The starting design is a 94-residue minibinder that lays two helices against a YdhG-like domain-containing protein from Tetragenococcus. All structures and outcomes here are computed, and none has been checked by experiment.

Target: MQDLKEYIATIENDANKEKFSELIRTIQTEFPQLQLIFKWNQPIFSYKGTFIISFNKTKKHIAVSPEVAGMKKFFKKIEDCGYEQRKSTFTIKWEEPVNYSLLYEIIRFNLDEKKDYPTFWRKAKG

Starting binder: PNLSKQRIIKRAQRSIRKLDRRGTRTNKRAGRKYARIEAYFDRKAAKNKGKLTAKGKRDKKKAVDAAMEVYLKQMHVVGGLIYYNEQLIARARQ

The predicted pose of the binder on its target:
């Protein structure tokens, strides 16, 4: 996936670049059933054509997007990790550790809820 | 597939490519808007010893969430239309 390699290469700090690469590899290894795609200038993990989770980055942090339903379900656990929350994303500063146990719970929740889901996105209020 | 099925597939594939480009533009615009919001509130924090007031934190959250609401609606449309076209292709290939 050349577009993903180019995307990761834009991360100037070598430790942050390795952190992001490790994040992607770790999710792929733990969830081999997920399809990693590169769309809309970001890596997205999908399952049978439905969105499960995506990751983006800025100079300050990794942005994790588990859909609004994932944000609502895991609000307290995300807060307990100290991560900043927004409506549809939470952020992990580059200096903060990635809580992989939390990411796995979120991914499993989305996989379970969306196992027969017919569309890419959940409905905004469903 | 026969010629009419091939035309359906070709049209759906063109639509998906256009929708993918639309999604990319939408995502880039949203990213620029988030960056502008972050920069604005970083400047406010800098004027207040690196910290936002309680009002500043609420205002930042409100601005980011409003921008995300617009982005989510736009991406919902893009994703739904891509799915529709993928179903057309699948049906034509039966």
């Amino acid at each position: 996936m050349q577009d993903l390699k180019e995307y990761i290469a834009t991360i100037e700090n070598d430790a942050n670049k390795e952190k992001f690469s490790e994040l992607i590899r770790t999710i792929q290894t733990e969830f081999p059933q997920l399809q990693l795609i590169f769309k809309w200038n970001q890596p997205i993990f999908s399952y049978k054509g439905t969105f499960i989770i995506s990751f983006n980055k800025t100079k300050k942090h990794i942005a994790v997007s588990p859909e609004v339903a994932g944000m609502k379900k895991f609000f307290k656990k995300i807060e307990d990790c100290g991560y900043e929350q927004r409506k549809s994303t939470f952020t992990i500063k580059w200096e903060e550790p990635v809580n992989y146990s939390l990411l796995y719970e979120i991914i499993r929740f989305n996989l379970d809820e969306k196992k027969d889901y017919p569309t890419f996105w959940r409905k905004a209020k469903g | 597939p026969n010629l009419s099925k091939q035309r359906i597939i070709k049209r759906a594939q063109r639509s998906i490519r256009k929708l993918d480009r639309r999604g990319t533009r939408t995502n880039k615009r949203a990213g620029r808007k988030y960056a502008r919001i972050e920069a604005y509130f970083d400047r406010k924090a800098a004027k207040n010893k690196g910290k936002l007031t309680a009002k500043g934190k609420r205002d930042k959250k409100k601005a980011v969430d409003a921008a995300m609401e617009v982005y989510l609606k736009q991406m919902h449309v893009v994703g739904g239309l891509i799915y529709y076209n993928e179903q057309l292709i699948a049906r034509a290939r039966q």

On binder helix 1, Asp20, Glu38 and Asp42 form salt bridges with target Lys39, Arg86 and Lys60, respectively. Helix 2 follows the target's Arg86 to Thr89 loop with Val64, Asp65, Met68, Glu69 and Leu72, then meets target Trp40 with Met75, Val78 and Ile82. Each candidate mutates the parent, the best binder so far, and is compared with it.

## Candidate 1

Asparagine 27 to leucine, glutamate 38 to threonine and valine 64 to tryptophan are together predicted to be severely damaging. In the parent, Asn27 hydrogen-bonds to the backbone of target Trp40, while Glu38 and Val64 engage target Arg86. The candidate cannot be placed reliably, so lost polar contacts and crowding are only possible causes. The parent stays.

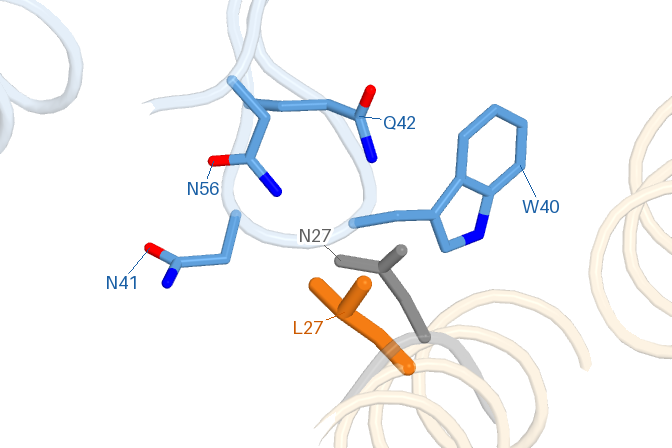
Asparagine 27 to leucine near target Trp40 and Asn41, with the old side chain gray, the new one orange and target residues blue. These views use one predicted model apiece and draw its polar contacts as dashes; the text goes by what most predictions agree on, which may be fewer bonds.

## Candidate 2

With lysine 60 to valine, tyrosine 71 to histidine and tyrosine 83 to arginine, computed binding goes down sharply. Binder Lys60 and Tyr71 only graze the target, whereas Tyr83 rests on target Pro118 and Thr119 and bonds to the Pro118 backbone. No dependable pose emerges to show which loss matters, and all three mutations are dropped.

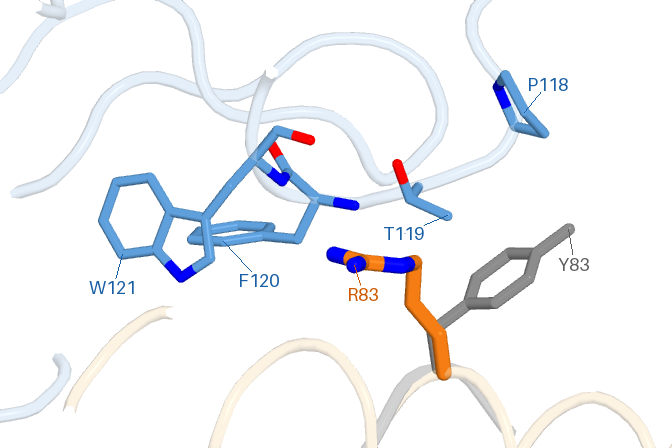
Tyrosine 83 to arginine, overlaid on the parent's pose near target Pro118 and Thr119.

## Candidate 3

The combination of asparagine 27 to glutamine, methionine 68 to glutamate and tyrosine 83 to histidine is computed to be strongly favorable. Where Met68 simply lay against the target loop, Glu68 hydrogen-bonds to the backbone of its Lys87 and Ser88 and the side chains of Ser88 and Thr89. A carboxylate suits such a cluster of backbone amides and hydroxyls, which plausibly explains the gain, though the mutation is not tested alone. Gln27 contacts target Trp40 and bonds to Asn41, while His83 retains contact with target Thr119. This becomes the parent.

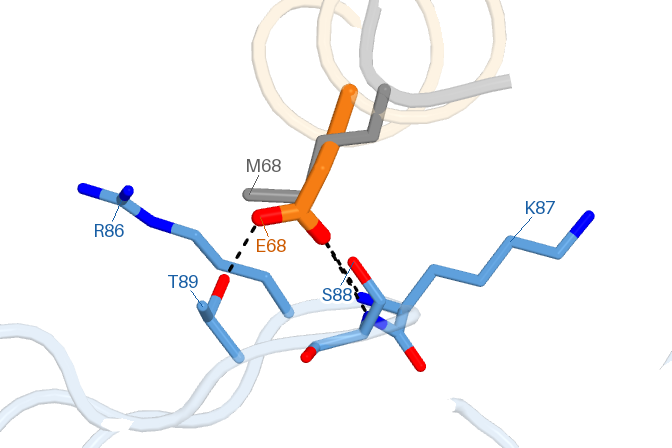
Methionine 68 to glutamate against target Arg86, Lys87, Ser88 and Thr89.

## Candidate 4

Glycine 23 to asparagine, glutamate 38 to leucine and aspartate 42 to valine are computed to be strongly unfavorable. Both helix 1 acids pair with target Lys60 in the parent, and Gly23 sits just beside target Trp40. Removing the lysine's charge partners is a reasonable suspect, but the candidate's placement is too uncertain to tell. The parent stands.

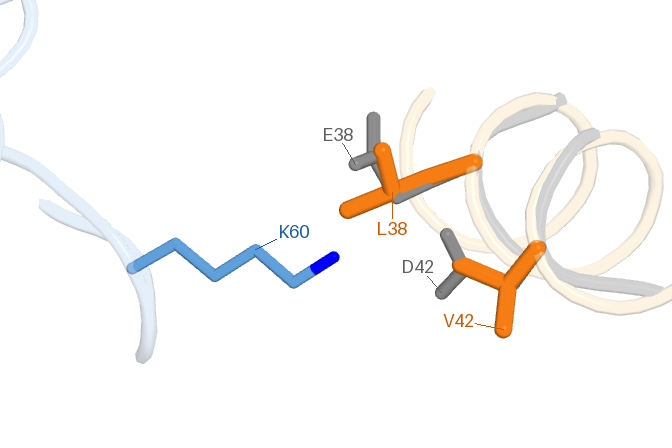
Glutamate 38 to leucine and aspartate 42 to valine, overlaid on the parent's pose beside target Lys60.

## Candidate 5

Computed binding goes down with glutamine 27 to asparagine and histidine 76 to tyrosine.

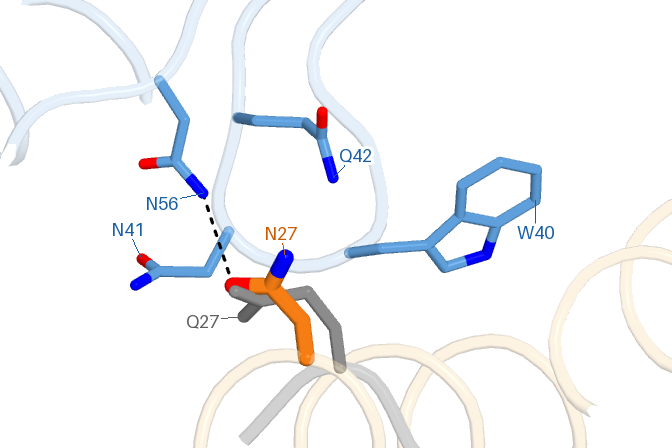
Glutamine 27 to asparagine among target Trp40, Asn41, Gln42 and Asn56.

## Candidate 6

Glycine 31 to methionine and lysine 60 to arginine, made on the retained candidate 3 parent, are predicted to be advantageous. Neither old residue holds a steady contact. Binder Arg60 now forms a salt bridge with target Glu84, and Met31 brushes target Asn56. Glu68 also gains a bridge to target Arg86, although two hydrogen bonds to that loop are lost. The added charge pairing may explain the gain, and both mutations carry forward.

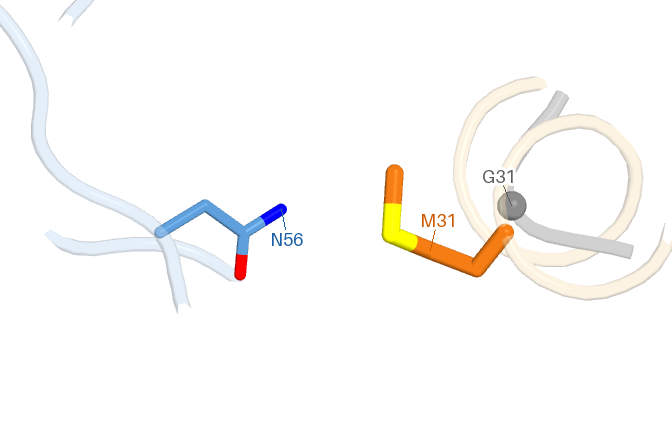
Glycine 31 to methionine beside target Asn56.

## Candidate 7

With aspartate 20 to asparagine, valine 64 to leucine, histidine 76 to tyrosine and glycine 79 to alanine, computed binding goes up. Ala79 rests on target Trp121, which glycine hardly reached, and alanine generally steadies a helix. Position 76 shifts from target Trp121 to Lys123, while Leu64 stays against target Arg86. Asn20 gives up the bridge to target Lys39 but keeps a hydrogen bond to Trp40, and Glu38 switches from target Lys60 to Arg86. Better packing may contribute, though no mutation is isolated. All four enter the parent.

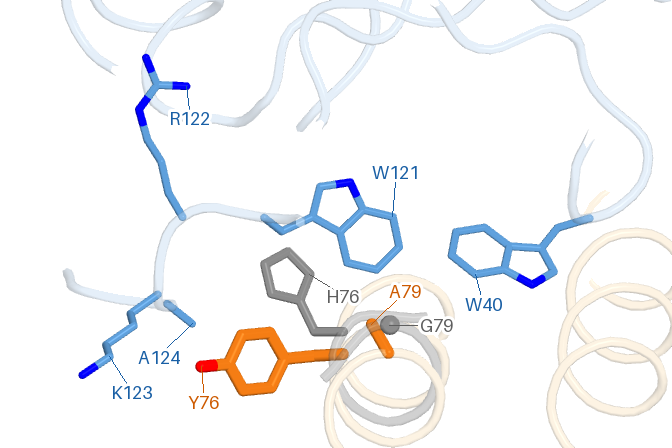
Histidine 76 to tyrosine and glycine 79 to alanine near target Trp40, Trp121 and Lys123.

## Candidate 8

Lysine 28 to serine and aspartate 65 to glutamate leave computed binding about level. Ser28 replaces packing against target Asn41 with a hydrogen bond. Glu65 still touches target Arg86 and bonds to the Lys87 backbone, so the longer acid seems able to do much the same job. Neither is adopted.

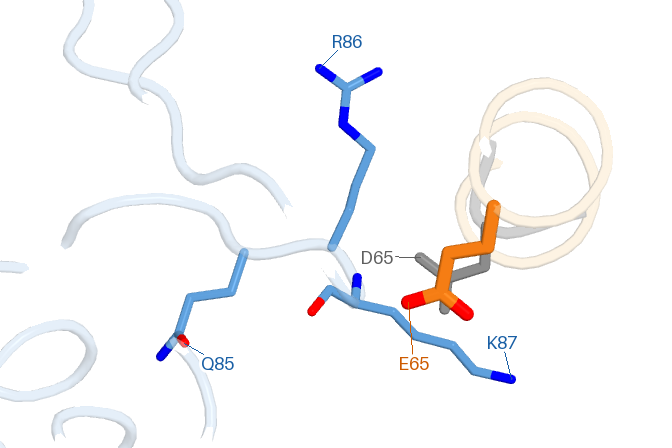
Aspartate 65 to glutamate beside target Gln85, Arg86 and Lys87.

## Candidate 9

Pairing aspartate 65 to glutamate with methionine 75 to tryptophan is computed to be unfavorable. Trp75 contacts target Trp40 and Trp121 as methionine did, but Glu65 loses its hold and Leu64 leaves target Arg86. Since Glu65 was tolerated in candidate 8, the bulky indole is the likelier cause, perhaps by displacing helix 2. The parent is kept.

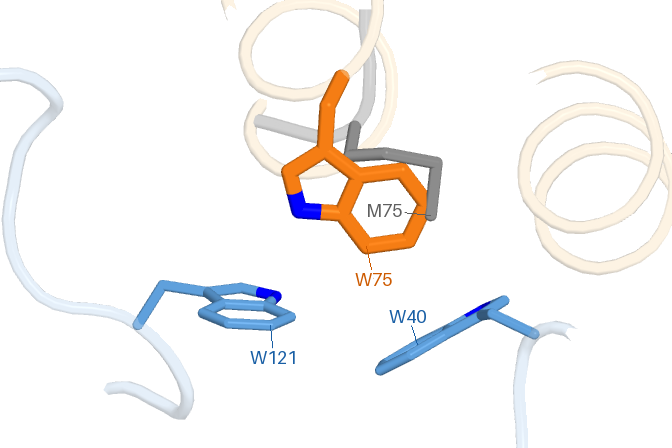
Methionine 75 to tryptophan beside target Trp40 and Trp121.

## Candidate 10

Glutamine 27 to valine, leucine 64 to valine, aspartate 65 to alanine and leucine 72 to isoleucine are predicted to be damaging. Val64 and Ile72 still lie against the target loop. However, Val27 cannot bond to target Asn41, Ala65 loses the target Lys87 backbone, and Glu68 lets go of target Thr89. The missing hydrogen bonds probably outweigh new packing elsewhere, and the set is discarded.

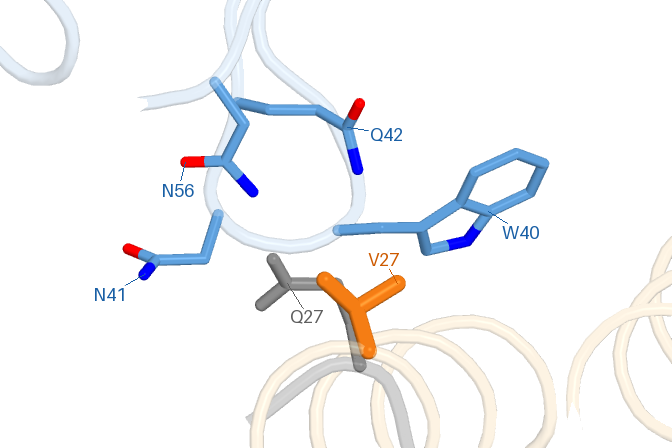
Glutamine 27 to valine among target Trp40, Asn41, Gln42 and Asn56.

## Candidate 11

Glutamine 27 to asparagine, tyrosine 34 to leucine, arginine 60 to lysine and tyrosine 76 to phenylalanine are predicted to be tolerated, without gain. Binder Lys60 still pairs with target Glu84, Phe76 stays on target Lys123, and Leu34 only skims target Arg86. Asn27 preserves glutamine's contacts with target Trp40 and Asn41. In candidate 5 it traded these for a bond to target Asn56, while Tyr76 kept target Trp121 but lost Ala124, and Glu69 lost its bridge to target Lys87. The shorter amide's fit therefore seems to depend on its surroundings. The parent stays.

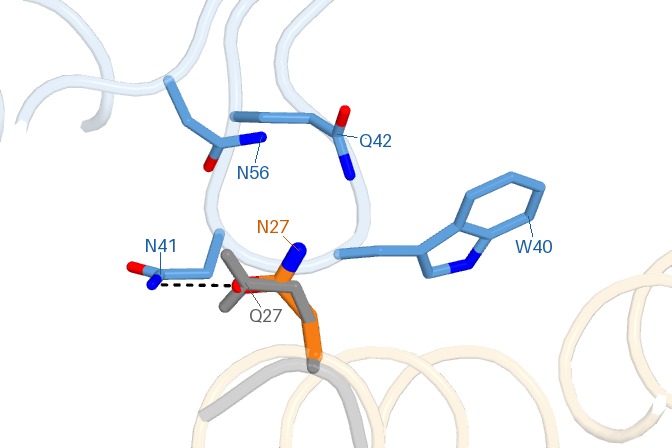
Glutamine 27 to asparagine beside target Trp40 and Asn41.

## Candidate 12

After tyrosine 34 to histidine, leucine 64 to methionine, aspartate 65 to asparagine and leucine 72 to proline, computed binding is essentially unchanged. Met64 and Asn65 remain on target Arg86, which His34 grazes. Asn65 keeps the bond to the target Lys87 backbone, suggesting that charge is dispensable here. Pro72 largely withdraws from target Ser88, and the contacts do not explain why a helix-breaking residue is tolerated. Nothing carries forward.

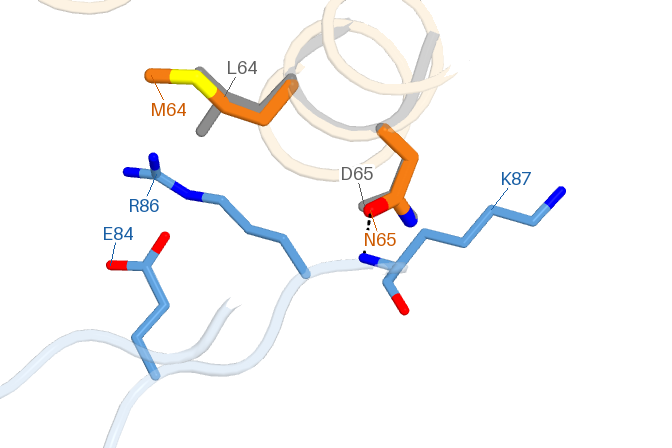
Aspartate 65 to asparagine and leucine 64 to methionine near target Glu84, Arg86 and Lys87.

## Candidate 13

Glutamine 27 to glutamate, aspartate 42 to glycine, aspartate 65 to arginine and glutamate 68 to asparagine send computed binding steeply down. They remove acids facing target Lys60 and the Arg86 to Thr89 loop, and add a positive charge beside that basic loop. A charge mismatch is plausible, though no reliable pose confirms it. The parent stands.

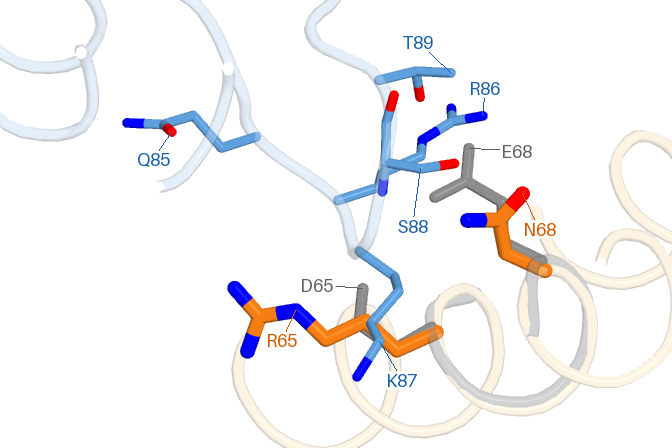
Glutamate 68 to asparagine and aspartate 65 to arginine, overlaid on the parent's pose along target Gln85 to Thr89.

## Candidate 14

Arginine 60 to tyrosine, tyrosine 76 to leucine and histidine 83 to arginine are computed to be about neutral. Tyr60 forfeits the bridge to target Glu84, and Leu76 moves from target Lys123 to Trp121 and Ala124. Arg83 bonds to the target Pro118 backbone and rests on Thr119, where histidine made only glancing contact. Gains may offset losses, and the parent is unchanged.

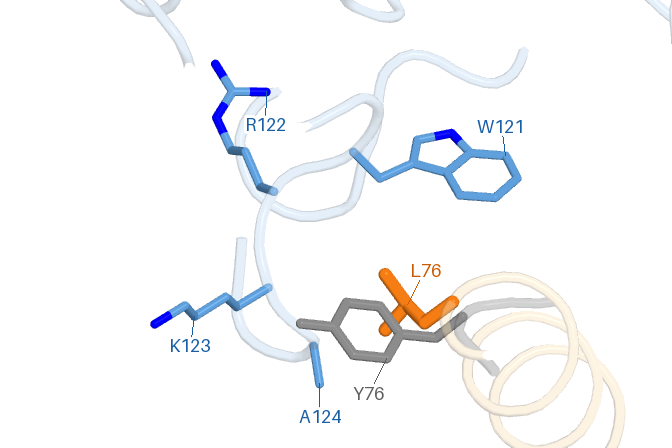
Tyrosine 76 to leucine near target Trp121, Lys123 and Ala124.

## Candidate 15

Glutamine 27 to leucine, glutamate 68 to lysine and methionine 75 to arginine are predicted to be severely damaging. Lysine cannot accept the hydrogen bonds that Glu68 receives from the target loop, Leu27 cannot bond to target Asn41, and Arg75 brings charge to the target's tryptophans. With no trustworthy pose, any of these could be responsible. None is kept.

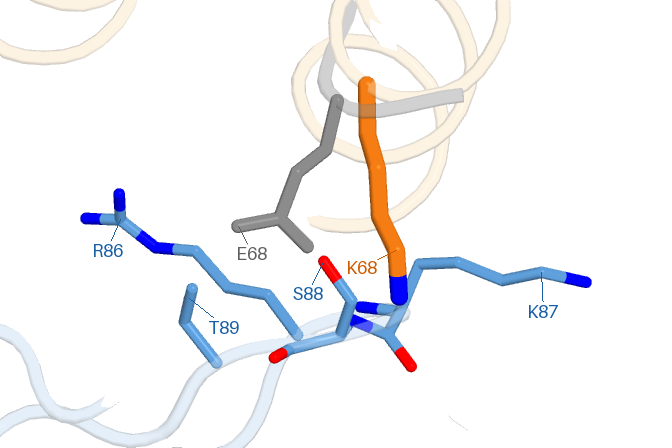
Glutamate 68 to lysine, overlaid on the parent's pose along target Arg86 to Thr89.

## Candidate 16

With asparagine 20 to histidine, glutamate 68 to leucine and isoleucine 82 to arginine, computed binding goes far down. In the parent, Asn20 bonds to target Trp40 and Ile82 lightly brushes it. The candidate has no convincing placement, but like candidates 13 and 15 it lacks the carboxylate at 68, which points to that loss as a shared cause. The parent remains.

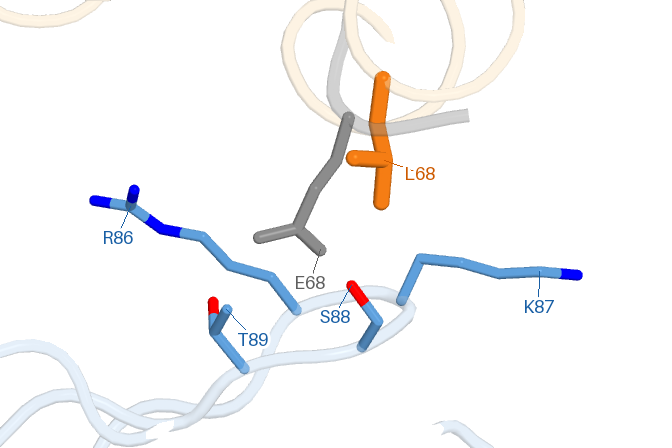
Glutamate 68 to leucine, overlaid on the parent's pose along target Arg86 to Thr89.

## Candidate 17

Tyrosine 34 to histidine, leucine 64 to arginine, glutamate 68 to aspartate and methionine 75 to glutamine are computed to be unfavorable. The shorter Asp68 keeps bonds to target Ser88 and Thr89 but misses the Lys87 backbone. His34 gains contact with target Arg86, while Arg64 puts a like charge beside it. Gln75 loses target Trp121, and binder Arg60 loses target Glu84. Retaining an acid at 68 may limit the damage, but the candidate is dropped.

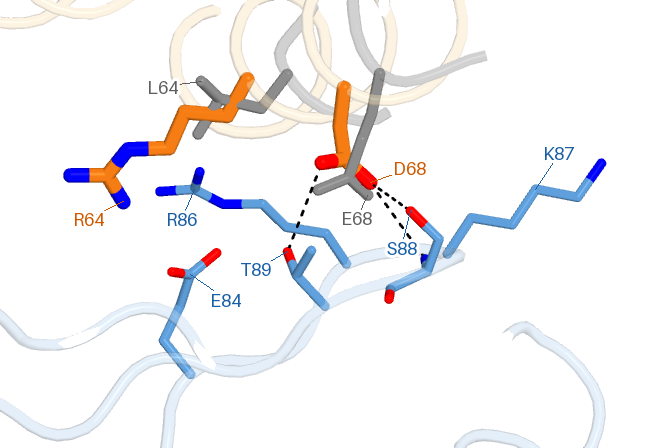
Glutamate 68 to aspartate and leucine 64 to arginine near target Glu84 and Arg86 to Thr89.

## The resulting design

The best design is candidate 7, which also carries the mutations of candidates 3 and 6. Its interface is confidently modelled, and its computed binding is far above that of the start.

Final binder: PNLSKQRIIKRAQRSIRKLNRRGTRTQKRAMRKYARIEAYFDRKAAKNKGKLTAKGKRDRKKALDAAEEVYLKQMYVVAGLIHYNEQLIARARQ

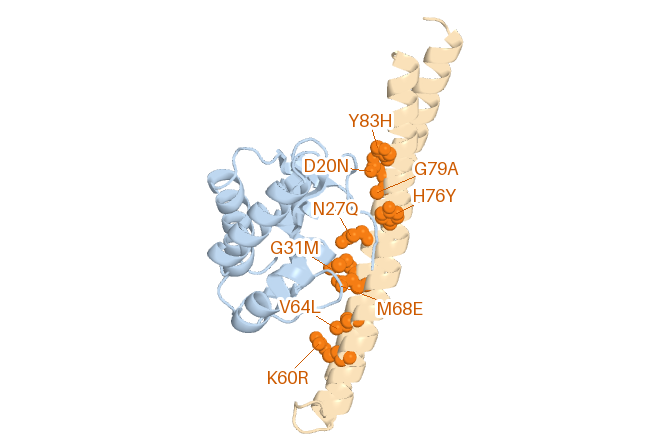
The final complex, with the target pale blue, the binder pale orange and side chains that differ from the start as orange spheres.

The predictions most consistently favor glutamate at binder position 68, accepting hydrogen bonds from the target's Lys87 to Thr89 stretch. Beside it they favor a hydrogen-bond acceptor at 65 and a nonpolar residue such as leucine or methionine at 64, against target Arg86. On helix 1 they favor a neutral amide at 27 for target Trp40 and Asn41, and acids at 38 and 42 for target Arg86 and Lys60. Modest nonpolar side chains, methionine at 75 and alanine at 79, appear to suit the target's tryptophans. Binder positions 28, 34, 60, 76 and 83 look more permissive.

Because the mutations come in groups, these preferences are inferences. The predictions argue against removing the interface acids, adding positive charge at 64, 65 or 68, making 27 hydrophobic, or putting a bulky or polar residue at 75.